An arginine juts from a helix of the cell division protein ZapA, in a stretch crowded with positive charge. The ZapA here comes from Bacteria division WOR-3, and the binder is an antibody Fv. All structures and binding outcomes below are computer predictions, not measurements.

Target: METFVIKVLDREYSVRADSDSGHVLRIARIVDKKMRQIDRKFSHGSTARTAVLACMNLVDEYLKESKENTDWATRRIGTLIEKLDSVL

Starting antibody: VH: EVKLVESGGDLVKPGGSLKLSCAASGFTFSDHDMSWVRQTPDKRLEWVATIGKKGDLTYYPDSVKGRFTISRDNAKNTLYLQMSSLKSEDTAMYYCARLAGHSDDYFDYWGQGTTVTVSS VL: DIELTQSPSSLTVTAGEKVTMSCKSSQSLDGLFGGDNELTWYQQKPGQPPKLLIYWTDERASGVPDRFTGSGSGRDFTLTISSVQAEDLAVYYCQNEYNGPITFGAGTKLELK

This is the structural model for those sequences.
Amino acid sequence: METFVIKVLDREYSVRADSDSGHVLRIARIVDKKMRQIDRKFSHGSTARTAVLACMNLVDEYLKESKENTDWATRRIGTLIEKLDSVL
Amino acid sequence: EVKLVESGGDLVKPGGSLKLSCAASGFTFSDHDMSWVRQTPDKRLEWVATIGKKGDLTYYPDSVKGRFTISRDNAKNTLYLQMSSLKSEDTAMYYCARLAGHSDDYFDYWGQGTTVTVSS
Amino acid sequence: DIELTQSPSSLTVTAGEKVTMSCKSSQSLDGLFGGDNELTWYQQKPGQPPKLLIYWTDERASGVPDRFTGSGSGRDFTLTISSVQAEDLAVYYCQNEYNGPITFGAGTKLELK
């Protein structure tokens, strides 16, 4: 377990993680980038609100990627079932 | 005046190695993430590597991962690219480029470039 | 990886004309809950390195004349030159940084008659 210093919206945070520094810092950069994208367009003033919207964008992107993978697998399985039916 | 000067481009054989340098001046080098971007003979631009301002994070596309190593010496205001296992498709003009800000991935200043040719 | 398709590949116009060129992304660059589109335009004049022109879709870099306008959202982005000048002879590249490796379009070459 090590302590890492990350920077998000120009503020530093100490985080403890059982991971390599490259992984922790890469995650922090992704979070920082998403928060900056919100912060530049929306002058809502609240860091908490900015963090919530950034998290919602990240979850949306994750779910879209998961849906695409699932949709591909579903279509592939359907194609195989059709081929099997045609031989039976 | 922000200035980036690349050097070390040369003609090399396939499988060979080469190290590029970029001398930076006119700004606080240690405050900026830095990248190498190449321009192939067909004029296409391709990102090659990025290094964080502290030298602790490096990023590469799959096309060069494992063959190229980006590094920096903040005391000398110098960026490096160590290239190995060079292929003909690595033939390009190599630019040193400065990233505009923290967590930004667009380049506000570019050097003049150094040419690498990989040929039998 | 995000693929950027620029069109047309080349344009020939006379000075003073309005020029529009397109950069189309293989995926939407919009955040569902807001956020900047991360699309950048560069200008590369003959014998020179690329130069930053537009960042965050529509922000002009320092020293860029106001005849250059960036716009767009989703998958569709546009660079417009309201009245082309002789010094605008260049190749124009778009770049994305959204979710993954940095990628560039193939460029649009602007030529003057």

That arginine is the target's R29. Numbering runs sequentially along each chain, not by an antibody convention. Each mutant is made from and compared with the template, the best design up to that point.

## Heavy-chain position 57

Heavy-chain L57I leaves predicted affinity level with the template's. In CDR-H2, leucine rests on target G22, whereas isoleucine lies against L25 and R26, and heavy-chain T58 loses its backbone hydrogen bond to R26. The changes seem to balance, and the template stays.

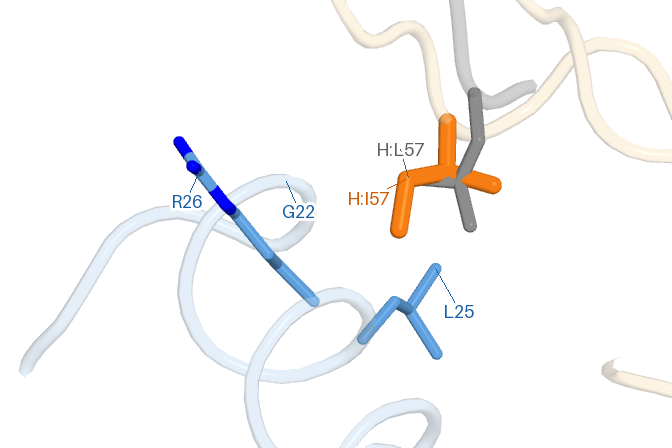
Heavy-chain L57I beside G22, L25 and R26, with the old side chain gray, the new one orange and target residues blue. In every panel, a dashed line is a polar contact in that particular model; a bond that most other predictions lack is treated as absent in the text.

## Light-chain positions 31, 33 and 35

The light-chain G31A, F33L, G35R mutant is predicted to perform worse than the template. In CDR-L1, F33 packs against target M56 and N57, while both glycines only graze the surface. No reliable pose emerges, though an arginine near target K41 could be repelled.

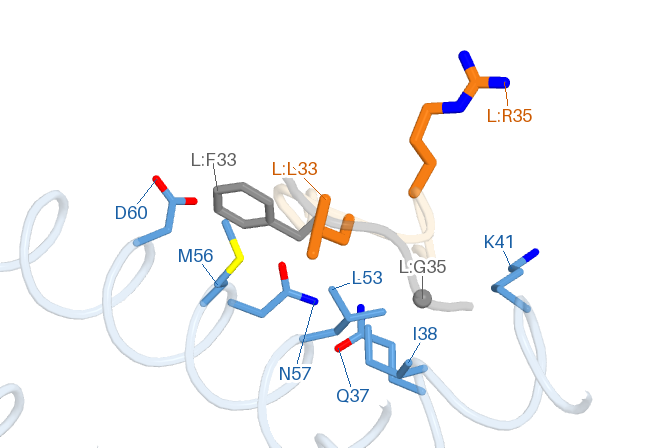
Light-chain F33L and G35R with Q37, K41, M56 and N57.

## Heavy-chain position 105

After heavy-chain D105K, the antibody is predicted to bind more loosely. This CDR-H3 aspartate forms salt bridges with target R29 and K33. The mutant's placement is uncertain, but lysine presumably turns attraction into repulsion.

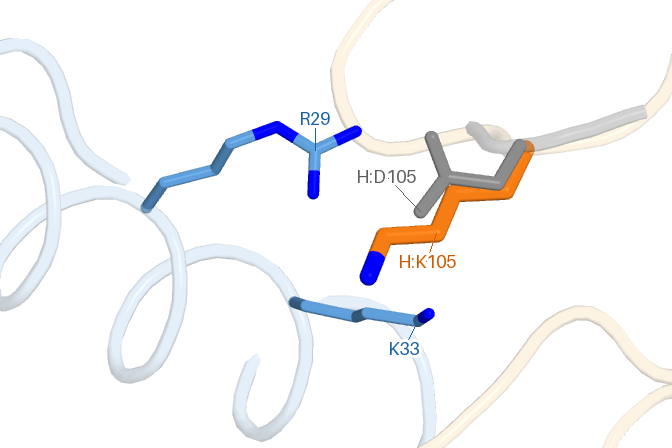
Heavy-chain D105K, laid onto the template's pose, with R29 and K33.

## Positions 57, 103 and 36

Heavy-chain L57F and S103A with light-chain D36L are predicted to be detrimental. Alanine cannot keep the serine's hydrogen bond to target D32, nor leucine the aspartate's salt bridges to R40 and K41. Without a dependable pose, neither these losses nor the larger ring at 57 can be singled out.

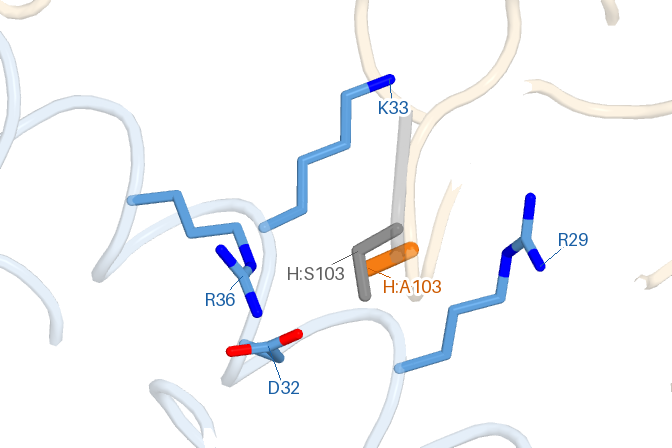
Heavy-chain S103A with R29, D32, K33 and R36.

## Light-chain positions 32, 97 and 98

The light-chain L32A, E97R, Y98I mutant is expected to lose affinity. In the template, L32 leans on target D60, while in CDR-L3 E97 pairs with K33 and Y98 hydrogen-bonds to E61. The new pose is unresolved, and charge reversal beside K33 is one suspect.

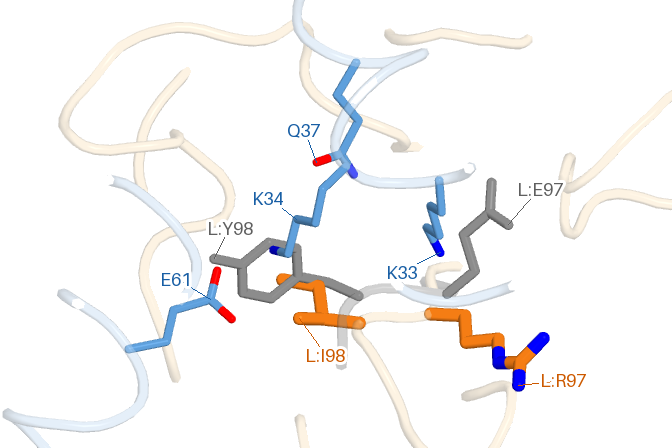
Light-chain E97R and Y98I with K33, K34, Q37 and E61.

## Light-chain position 35

With light-chain G35D, computed affinity sinks below the template's. Glycine skims target Q37, I38 and K41, so an acid might seem suitable, yet no clear pose forms. The loop may need glycine's small size or backbone freedom.

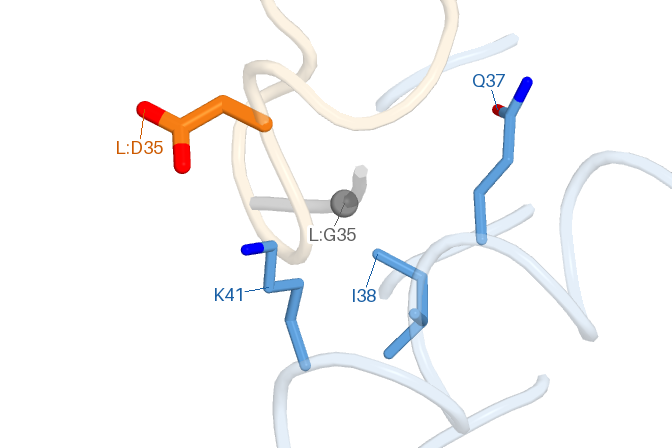
Light-chain G35D, laid onto the template's pose, with Q37, I38 and K41.

## Positions 57, 36 and 98

Heavy-chain L57I with light-chain D36G and Y98D is predicted to outperform the template. Isoleucine packs against target L25, G36 gives up the salt bridges to R40 and K41, and D98 trades the bond to E61 for faint contact with K33, K34 and Q37.

L57I alone is neutral, which points toward the light chain, although these contacts do not explain the gain. Added loop flexibility or an acid near the lysines might help. This mutant becomes the template.

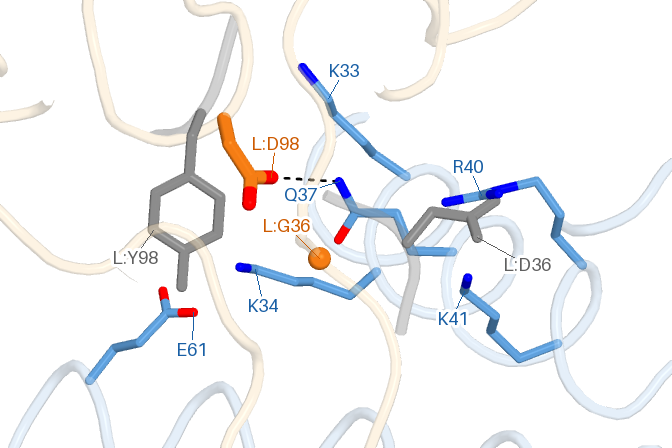
Light-chain D36G and Y98D with K33, K34, Q37, R40, K41 and E61.

## Light-chain position 36

After light-chain G36W, the antibody is expected to bind far more loosely. Glycine only brushes target Q37 and R40, and the tryptophan mutant has no trustworthy pose. A spot that accommodates aspartate or glycine may lack room for a large ring.

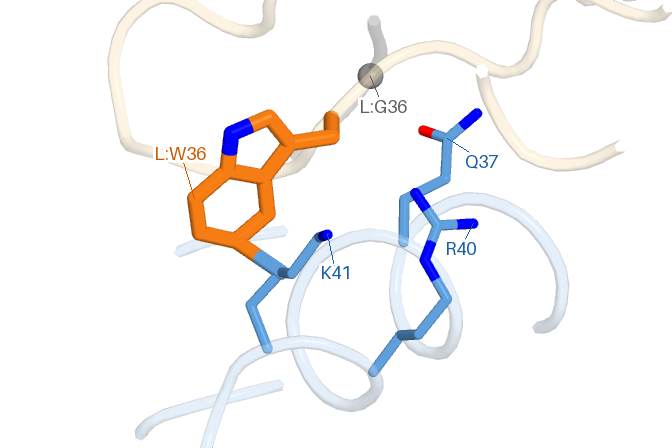
Light-chain G36W with Q37, R40 and K41.

## Heavy-chain positions 53, 103 and 104

Heavy-chain K53D, S103N and D104N together are predicted to be beneficial. K53 has no stable contact, whereas D53 forms a salt bridge with target R29. N103 keeps the serine's hydrogen bond to D32 and adds bonds to R29 and, through its own backbone, R36. N104 gives up a salt bridge to R36, and heavy-chain D105 loses its bridge to R29.

The reorganized network around R29 plausibly outweighs those losses. All three substitutions enter the template.

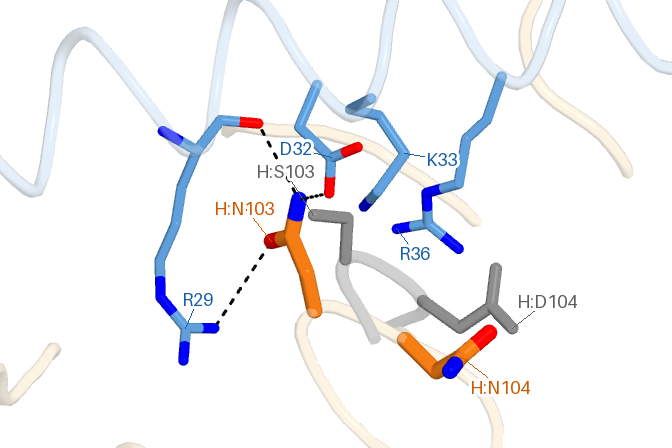
Heavy-chain S103N and D104N with R29, D32, K33 and R36.

## Positions 59, 35 and 36

Heavy-chain Y59P with light-chain G35D and G36S is expected to lose much affinity. P59 and S36 drop their predecessors' faint contacts, while D35 meets target K41. Backbone hydrogen bonds vanish from heavy-chain T58 to R26 and from light-chain G34 to N57, suggesting that both loops are disturbed.

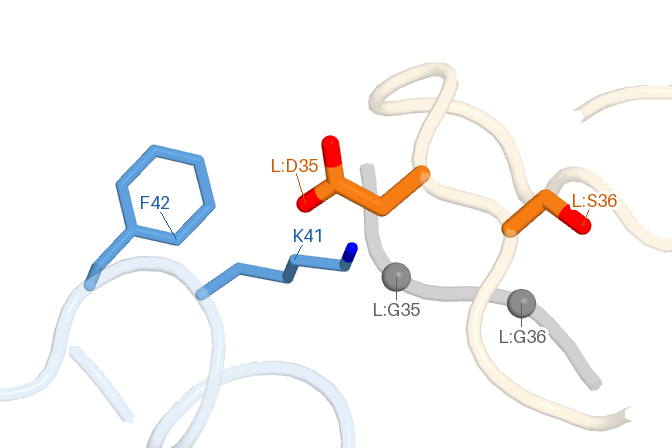
Light-chain G35D and G36S with K41 and F42, the template laid onto the new pose.

## Positions 103, 34 and 36

With heavy-chain N103S and light-chain G34S and G36E, modelled affinity falls far below the template's. No firm pose is found. Serine may not sustain the asparagine's bonds to target R29, and replacing two glycines could strain CDR-L1, where G34 bonds to target N57.

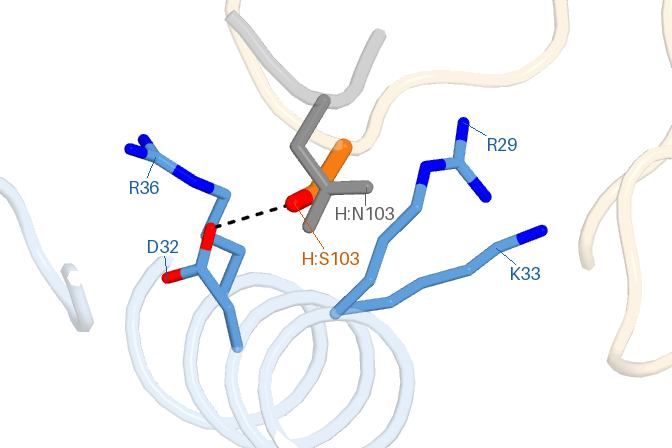
Heavy-chain N103S with R29, D32, K33 and R36.

## Positions 53, 31 and 37

Heavy-chain D53N with light-chain G31I and N37T is predicted to perform worse than the template. Neutral N53 loses the salt bridge to target R29. I31 gains packing against Q37, but light-chain G34 lets go of N57, and position 37 lacks stable contact either way. The missing charge and the shifted loop may both contribute.

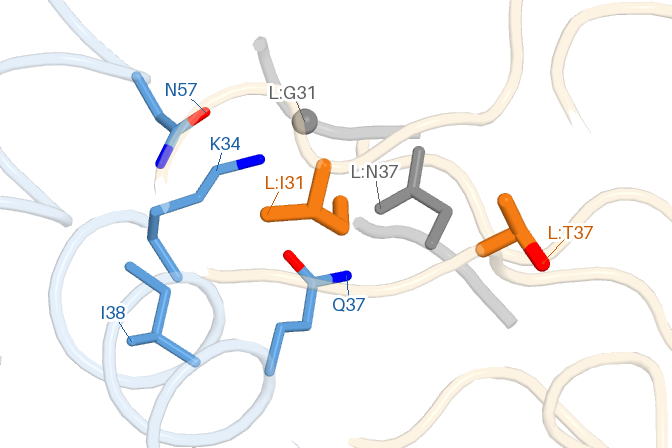
Light-chain G31I and N37T with K34, Q37, I38 and N57.

## Positions 105, 38 and 97

After heavy-chain D105K and light-chain E38Q and E97P, predicted binding is much weaker. Three acids go at once: D105 pairs with target K33, E38 pairs with R40, and E97 sits at the edge of K33. The pose is uncertain, but a poorer charge match is a reasonable explanation.

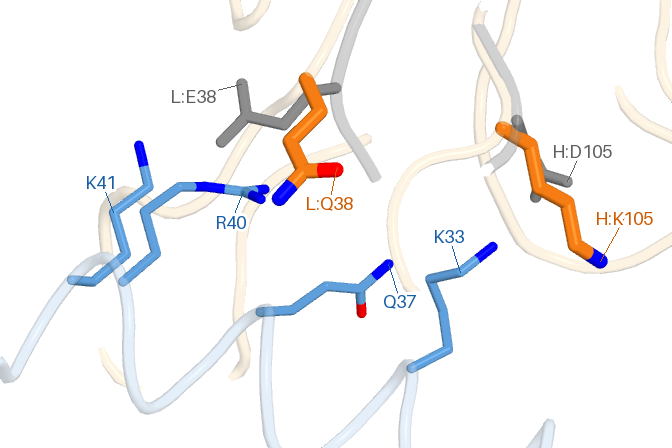
Light-chain E38Q and heavy-chain D105K, laid onto the template's pose, with K33, Q37, R40 and K41.

## Positions 33, 57 and 32

Heavy-chain D33A and I57L with light-chain L32R are predicted to be strongly detrimental. Alanine removes a CDR-H1 salt bridge to target R29, and heavy-chain D53 loses its own. L57 slides from R29 toward G22. New bridges from R32 to target D60 and from heavy-chain D105 to R29 apparently cannot compensate.

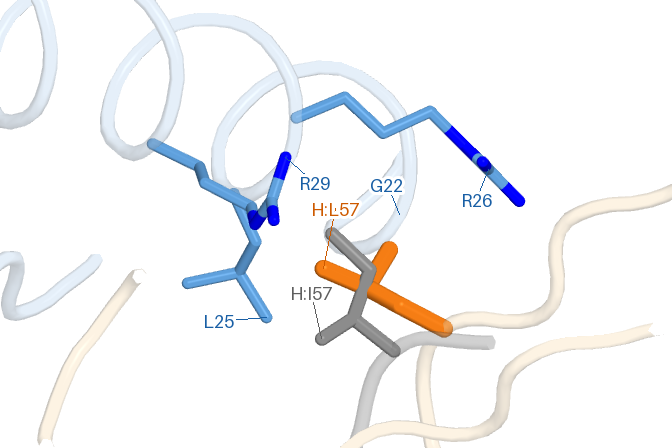
Heavy-chain I57L with G22, L25, R26 and R29.

## Heavy-chain position 107

The heavy-chain F107L mutant is expected to gain affinity. Neither side chain steadily touches the target, so the effect is presumably indirect, perhaps through the seating of CDR-H3. Heavy-chain K54 gains a salt bridge to target E12, while heavy-chain D105 loses its bridge to K33. L107 joins the template.

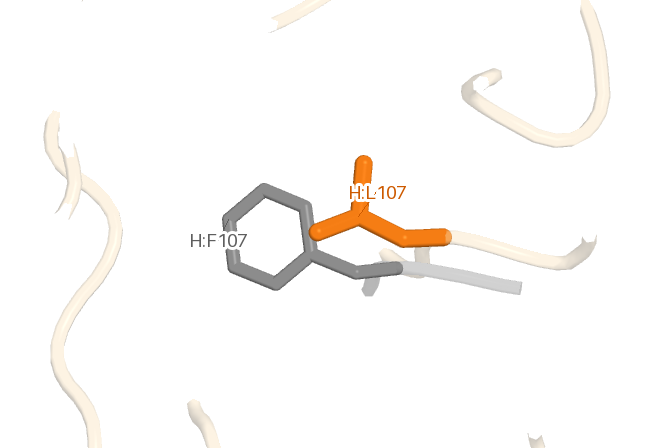
Heavy-chain F107L, with no target residue close enough to draw.

## Positions 103, 33 and 99

With heavy-chain N103Q and light-chain F33H and N99S, computed affinity drops far below the template's. The longer Q103 still touches target R29 and D32 but loses the asparagine's hydrogen bonds. H33 leaves M56 and N57 for F42, R49 and L53, and S99 no longer packs against I30. Both chains seem to slip out of register.

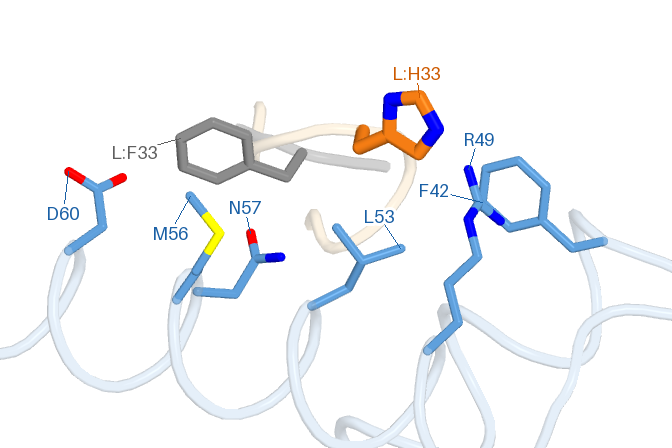
Light-chain F33H with F42, R49, L53, M56 and N57.

## Positions 104, 32 and 33

Heavy-chain N104S with light-chain L32F and F33T is predicted to perform on a par with the template. S104 loses a hydrogen bond to target R36. F32 and T33 keep both backbone bonds to N57, and threonine adds bonds to N57 and the backbone of L53. An aromatic ring at 33 thus seems dispensable in this setting. The template stays.

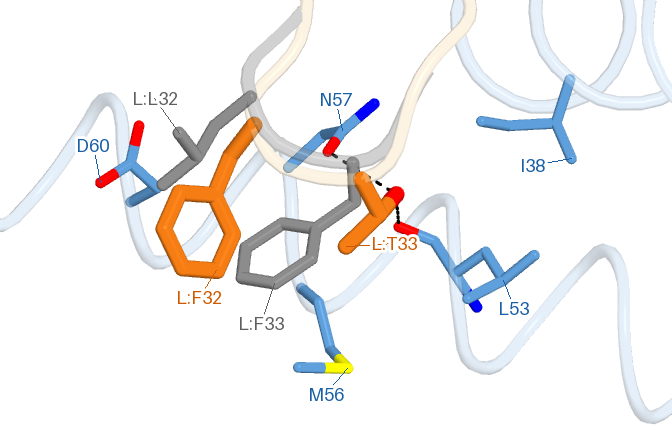
Light-chain L32F and F33T with L53, M56, N57 and D60.

## Heavy-chain position 102

After heavy-chain H102D, the antibody is predicted to bind more loosely. Histidine packs against target K7 and hydrogen-bonds to R29 and, through its backbone, R36. Aspartate loses these contacts and lands near target D10, where like charges probably repel.

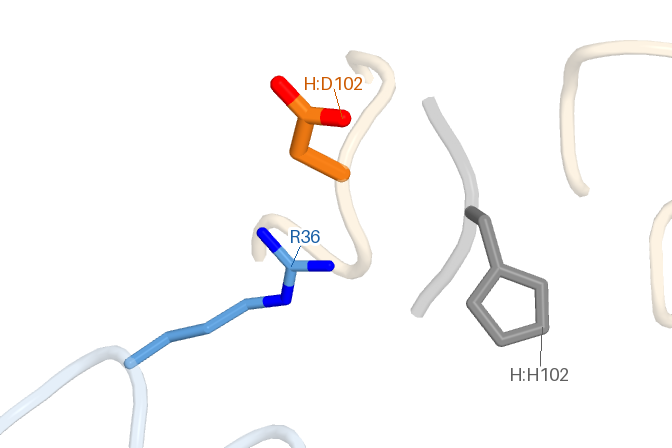
Heavy-chain H102D with R36, the template laid onto the new pose.

## What ZapA asks of a binder

The best design carries heavy-chain K53D, L57I, S103N, D104N and F107L with light-chain D36G and Y98D. It is predicted to bind far better than the starting antibody, with a confidently modelled interface.

Final antibody: VH: EVKLVESGGDLVKPGGSLKLSCAASGFTFSDHDMSWVRQTPDKRLEWVATIGDKGDITYYPDSVKGRFTISRDNAKNTLYLQMSSLKSEDTAMYYCARLAGHNNDYLDYWGQGTTVTVSS VL: DIELTQSPSSLTVTAGEKVTMSCKSSQSLDGLFGGGNELTWYQQKPGQPPKLLIYWTDERASGVPDRFTGSGSGRDFTLTISSVQAEDLAVYYCQNEDNGPITFGAGTKLELK

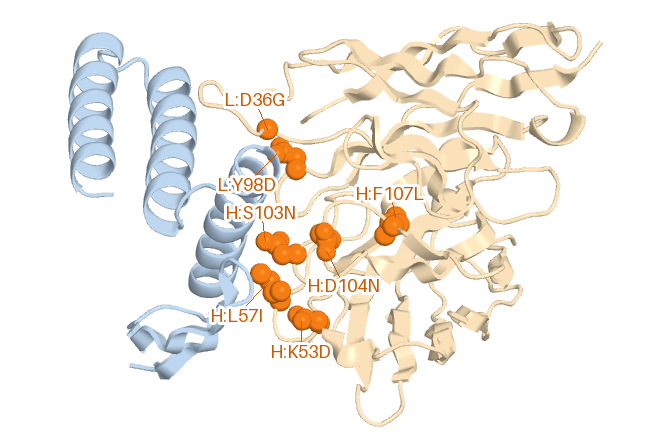
The final complex, target pale blue and antibody pale orange, with side chains that differ from the start as orange spheres.

The predictions favor surrounding target R29 with heavy-chain acids at 33 and 53, histidine at 102 and asparagine at 103, which also bonds to target D32 and R36. Nearby, an aliphatic residue at heavy-chain 57 covers target L25, and leucine is preferred to phenylalanine at heavy-chain 107.

In the light chain, they favor acids at 38 and 97 facing target R40 and K33, and backbone bonds from positions 32 to 34 onto target N57. The side chains at 32 and 33 have some latitude, while glycine appears safest at 34 to 36. Many of these preferences rest on combined substitutions, so individual credit is tentative.

The predictions argue against lysine at heavy-chain 105, a bulky ring at light-chain 36, and acids at light-chain 35 or heavy-chain 102. Even on this basic surface, negative charge appears useful only where the loop can accommodate it and a positive partner is within reach.